Reshaping a minibinder for acylneuraminate cytidylyltransferase

The target is acylneuraminate cytidylyltransferase from Campylobacterales.

Target sequence: MFTAIIPIRRRDEQLEIADCNNFSLLERKIKSLKKVDYVSEIIIASNSLEIKEYVSSFGLGFYFRTEEEVQDNPEFFIGNIAKIIKNRHVIWTSCMNPFIDEKIFYETINDFLNLDLGLYDSLITCGKLDKFILDENGPLNFKTGHYHVNSRSLPELYYLVNGCFIIDRDLMVKYKYQWGKTPYKKILNPILTFEIKNEDDFLFFKKVLDGKENYDR

Starting binder: SADDVREGPLLMGRVPASATLRVFDADGRELPVIRQRDKYAVILGDRDPDRLRLVVNDPDRPDR

All structures and effects described here come from computational prediction, not measurement.

Problem: The binder's Met12 rests against target Phe99, Ile191, Phe194 and Phe204, while its Gln36 hydrogen-bonds to target Asp200 and Lys207. How do Met12→Leu and Gln36→Asp change affinity?

Solution: They are predicted to lower it sharply, and no reliable pose emerges. Asp36 may be repelled by target Asp200, though this trial cannot separate the replacements. The starting design remains the running best.

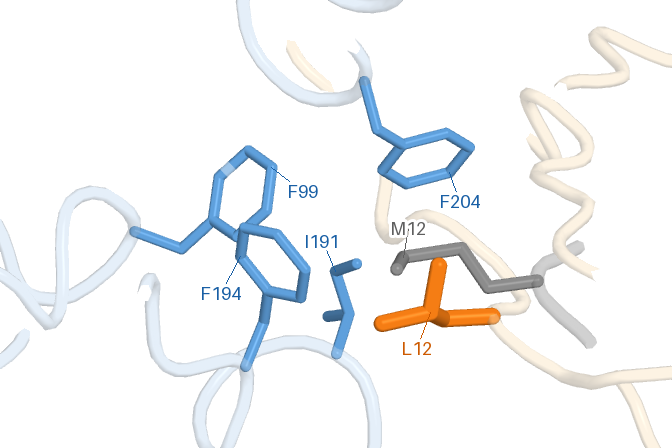
Met12→Leu, with the old side chain gray, the new one orange, and target Phe99, Ile191, Phe194 and Phe204 blue. Only one of the repeated predictions is pictured each time, with dashes for its possible hydrogen bonds; the description keeps to bonds found in a majority of the models.

Problem: The binder's Val5, on the first strand, leans on target Lys212. Does Val5→Asp, paired with Met12→Leu, help or harm binding?

Solution: Neither, really, in the prediction, so neither is kept. The binder shifts, with Leu12 still touching target Ile191 and Phe204. Leucine seems tolerable here, which casts suspicion on Gln36→Asp in the previous trial.

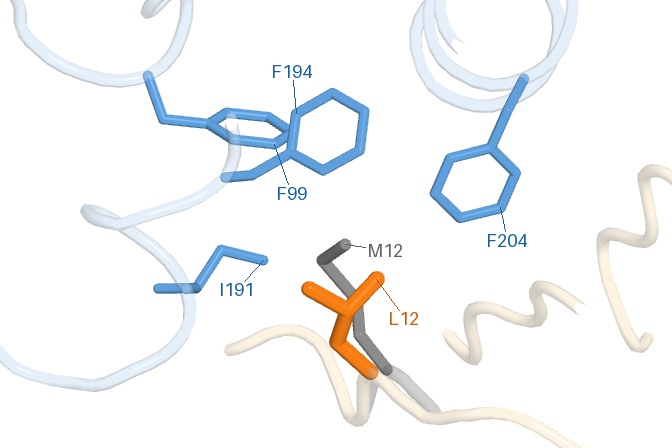
Met12→Leu beside target Phe99, Ile191, Phe194 and Phe204.

Problem: The binder's Ser1 has no lasting contact, while Ile34, on the fourth strand, lies against target Lys207 and Val208. Is binding preserved, improved or reduced following Ser1→Tyr and Ile34→Glu?

Solution: Predicted binding is greatly reduced, with no dependable pose. Burying a charge against target Val208 is a plausible cause, although the tyrosine may contribute.

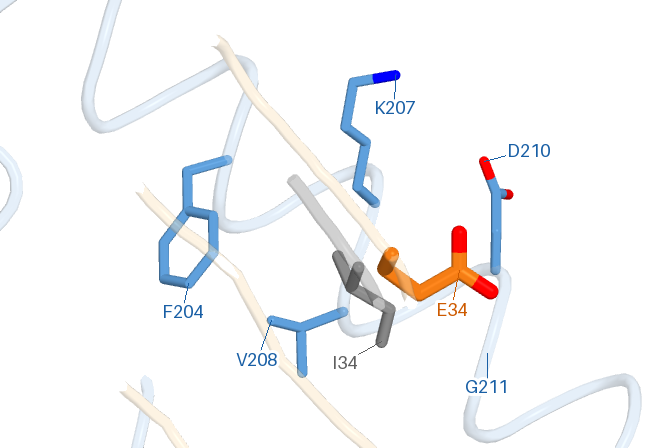
Ile34→Glu with target Phe204, Lys207, Val208, Asp210 and Gly211.

Problem: The binder's Arg35 hydrogen-bonds to target Lys207 through its backbone. Is Arg35→Ile predicted to strengthen or weaken binding?

Solution: It is predicted to weaken it greatly. Ile35 keeps the same hydrogen bond, so the contacts do not explain the loss.

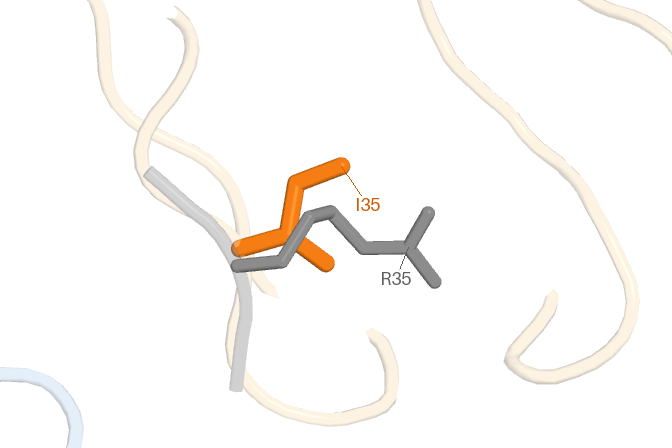
Arg35→Ile, with no target residue near enough to draw.

Problem: The binder's Glu7 sits near the similarly charged target Asp101. Its Lys39, on the fifth strand, touches target Phe204 and forms salt bridges with Asp200 and Asp201. How do Glu7→Leu and Lys39→Met change affinity?

Solution: They are expected to raise it, and this variant becomes the running best. Leu7 meets target Phe99 and Lys212, while Met39 lies against target Asp200 and Phe204. Binder Asp38 also no longer sits close to target Asp200. Less repulsion and more nonpolar contact probably outweigh the lost salt bridges, but neither replacement can take sole credit.

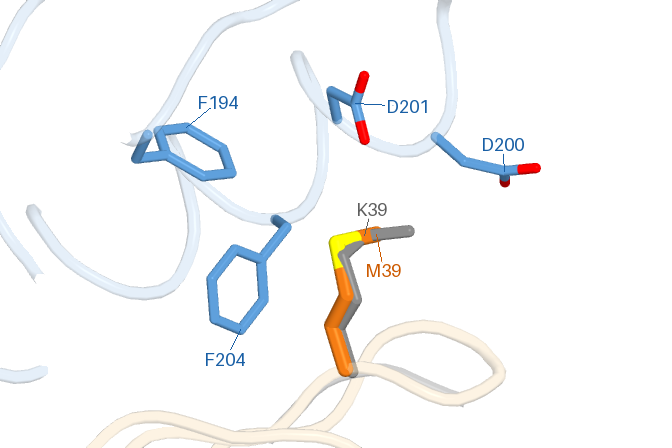
Lys39→Met with target Phe194, Asp200, Asp201 and Phe204.

Problem: The binder's Val5 now only grazes target Lys212, and Leu10, on the second strand, nestles against target Ile191 and Val208. Do Val5→Asn and Leu10→Phe help or harm binding?

Solution: They harm predicted binding. Asn5 finds no stable partner, and Phe10 touches target Phe99 and Ile191 in a shifted pose. Binder Ile34 loses target Phe204 and Val208. The ring may be too bulky, though its effect is not isolated.

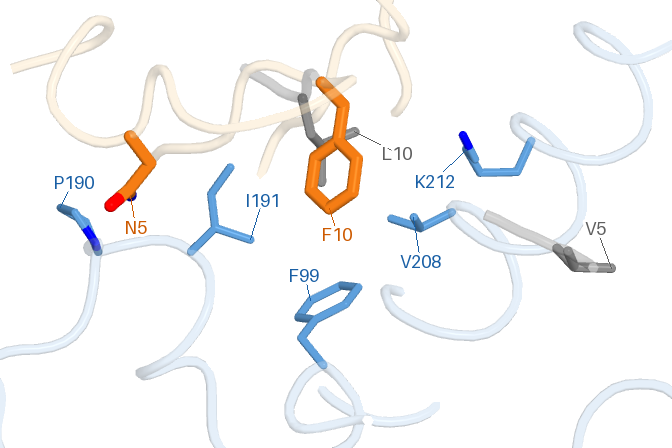
Leu10→Phe and Val5→Asn with target Phe99, Pro190, Ile191, Val208 and Lys212.

Problem: The binder's Tyr40, on the fifth strand, just brushes target Phe204. Is binding preserved, improved or reduced following Tyr40→Trp?

Solution: Predicted binding improves, and Trp40 joins the running best. It too only brushes Phe204, but the binder repositions. Its Val5 reaches target Pro190 and Ile191, and its Arg6 backbone hydrogen-bonds to target Asn189, while its Leu7 and Met12 give up some contacts. The benefit looks indirect, perhaps arising from how the larger ring settles the binder's strands.

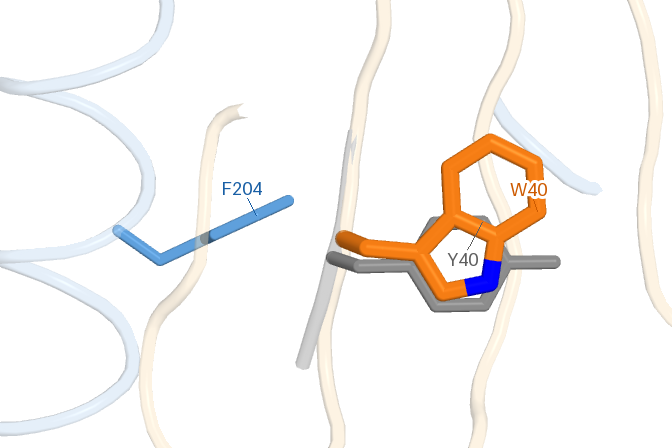
Tyr40→Trp beside target Phe204.

Problem: The binder's Leu10 now sits among target Phe99, Ile191 and Val208. Is Leu10→Val predicted to strengthen or weaken binding?

Solution: It is predicted to weaken it severely. Val10 touches target Lys212 instead, and the shifted binder loses its hydrogen bond to target Asn189. Valine is probably too short for this hydrophobic patch, where phenylalanine may be too large.

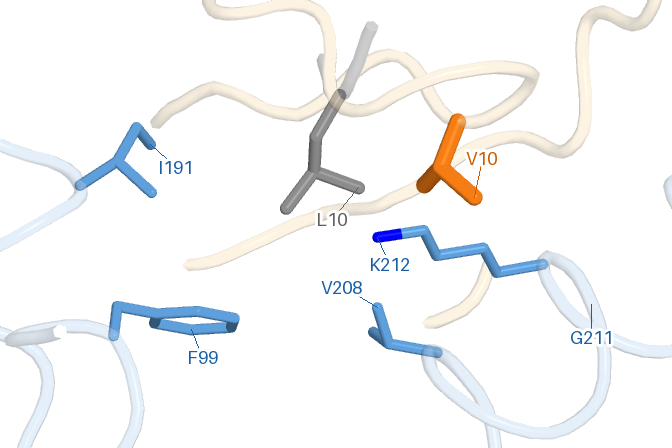
Leu10→Val with target Phe99, Ile191, Val208, Gly211 and Lys212.

Problem: The binder's Trp40 makes only glancing contact with target Phe204. How does Trp40→Met change affinity?

Solution: Computed affinity falls steeply, and no convincing pose remains. Taken with the tyrosine comparison, this suggests that a large aromatic ring supports the binder's shape in a way a flexible chain cannot.

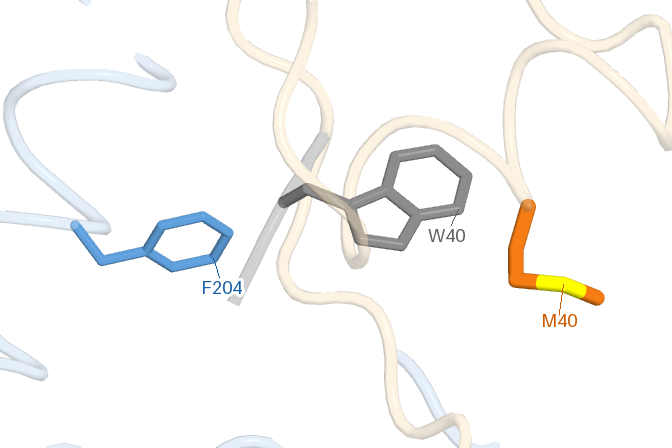
Trp40→Met near target Phe204, with the variant overlaid on the earlier pose.

Problem: The binder's Met39 lies against target Asp200 and Phe204, while Arg47, in a loop, skims target Tyr215. Do Met39→His and Arg47→Tyr help or harm binding?

Solution: They badly harm modelled binding. His39 touches target Phe194 and Phe204, and Tyr47 has no consistent contact. Rigid, polar histidine may fit less well than a long, flexible side chain, but either replacement could be responsible.

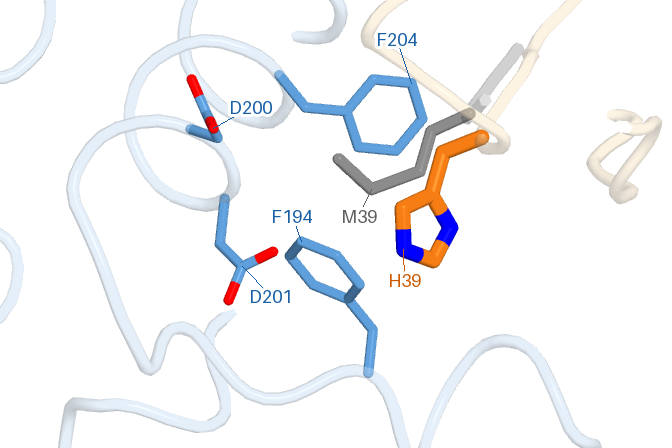
Met39→His with target Phe194, Asp200, Asp201 and Phe204.

Problem: The binder's Arg35 still holds target Lys207 through its backbone. Is binding preserved, improved or reduced following Arg35→Met?

Solution: Predicted binding is preserved, as is the hydrogen bond, and the running best keeps arginine. The charge seems dispensable. Arginine and methionine are both unbranched near the backbone, so isoleucine's branching may account for the earlier loss.

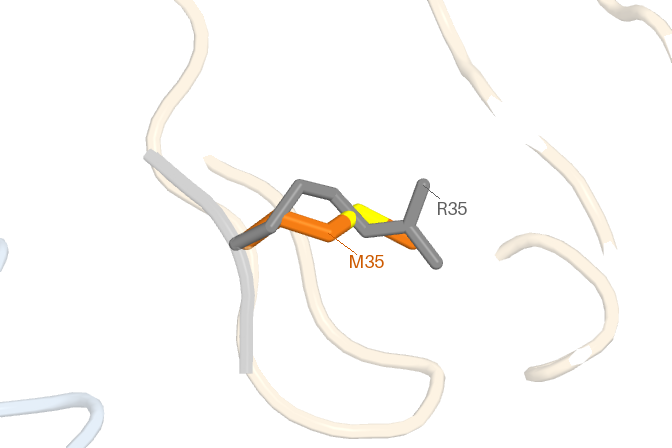
Arg35→Met, with no target residue within drawing range.

Problem: The binder's Val5 now rests on target Pro190 and Ile191. Is Val5→Asp alone predicted to strengthen or weaken binding?

Solution: It is predicted to weaken it. Asp5 gains a salt bridge to target Lys103 and a backbone hydrogen bond to target Lys212, but binder Arg6 and Leu7 lose their hold around target Asn189. Aspartate probably draws the strand away from contacts absent in the starting design, which would explain why it seems harmless in that earlier pairing.

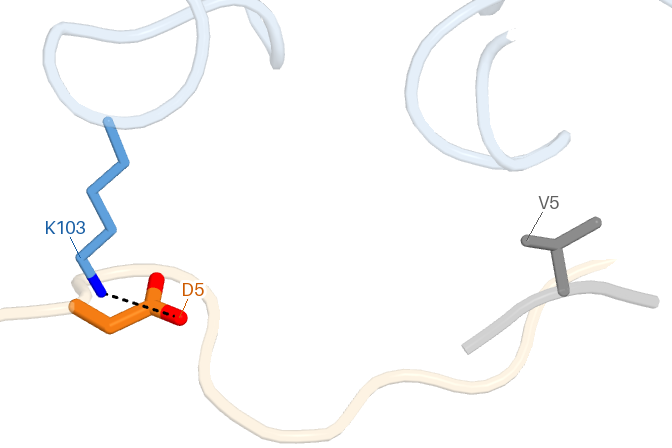
Val5→Asp near target Lys103, with the old binder overlaid on the new pose.

Problem: The binder's Ile43, on the fifth strand, presses against target Gly211, Lys212 and Tyr215. How does Ile43→Asp change affinity?

Solution: It is expected to lower it greatly. Asp43 keeps no regular contact, and the pose changes. A short, charged side chain likely cannot replace isoleucine's nonpolar fit along this helix.

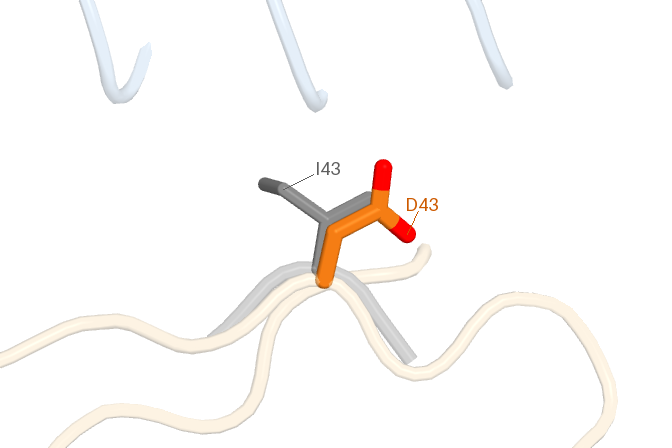
Ile43→Asp, with the old binder overlaid on the new pose and no target residue close enough to show.

Problem: The binder's Arg6 backbone hydrogen-bonds to target Asn189, and its Ala41 tucks against target Phe204. Do Arg6→Leu and Ala41→Leu help or harm binding?

Solution: They greatly harm predicted binding, leaving no trustworthy pose. Leucine may overcrowd the space alanine occupies, although losing the arginine could also matter.

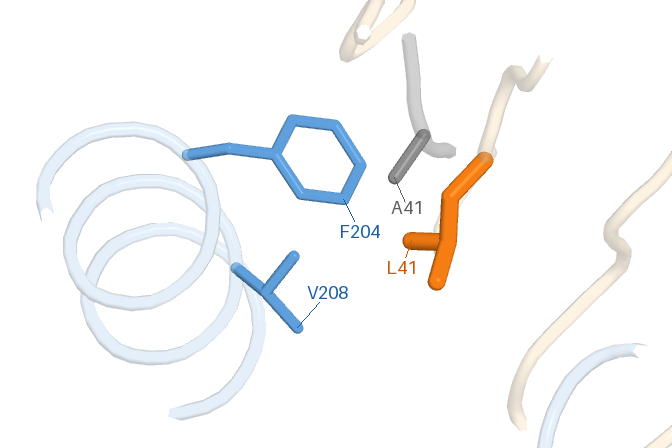
Ala41→Leu with target Phe204 and Val208.

Problem: The binder's Val5 touches target Pro190 and Ile191, while Pro9, in a loop, has no steady partner. Is binding preserved, improved or reduced following Val5→Ala and Pro9→Asp?

Solution: Predicted binding improves, and both enter the running best. Ala5 still touches target Pro190, Asp9 forms a salt bridge with target Lys212, and binder Met39 reaches target Phe194. The new charge pair is a plausible reason, but it is never tested alone.

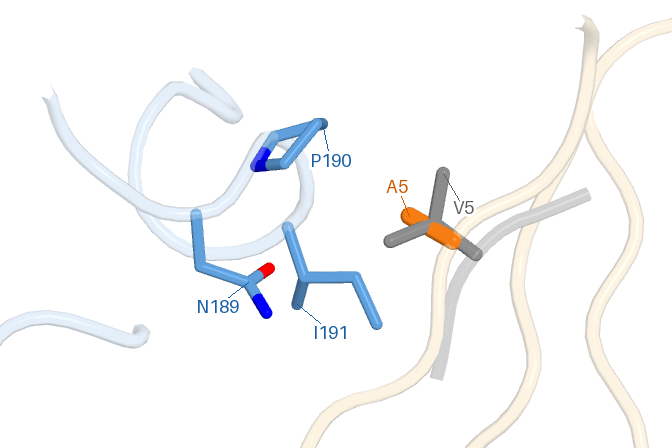
Val5→Ala with target Asn189, Pro190 and Ile191.

The best design overall carries Val5→Ala, Glu7→Leu, Pro9→Asp, Lys39→Met and Tyr40→Trp. It is predicted to bind far better than the start, with a confidently modelled interface.

Final binder: SADDARLGDLLMGRVPASATLRVFDADGRELPVIRQRDMWAVILGDRDPDRLRLVVNDPDRPDR

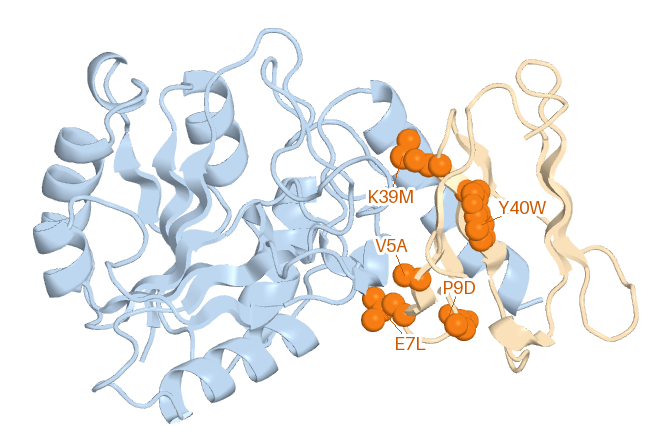
The final complex, with the target pale blue, the binder pale orange, and side chains that differ from the start as orange spheres.

The predictions favor a binder with a closely fitted hydrophobic center. Its Leu10 and Met12 cover target Phe99 and Ile191, with leucine preferred at position 10 and apparently tolerated at 12. Its Ile34, small Ala41 and Ile43 follow the target helix from Phe204 to Tyr215, while nonpolar Leu7 and flexible Met39 extend the contact.

Around that center, they favor binder Gln36 and Arg37 as polar partners for target Asp200, backbone hydrogen bonds from binder positions 6 and 35, and a small residue at 5 together with an acid at 9 facing target Lys212. Binder position 40 does best with a large aromatic, and 35 with a long, flexible side chain. They disfavor acids at binder position 43, at 5 in the later pose, and probably at 34 and 36, along with a shorter side chain at 10, isoleucine at 35 and possibly extra bulk at 10 or 41.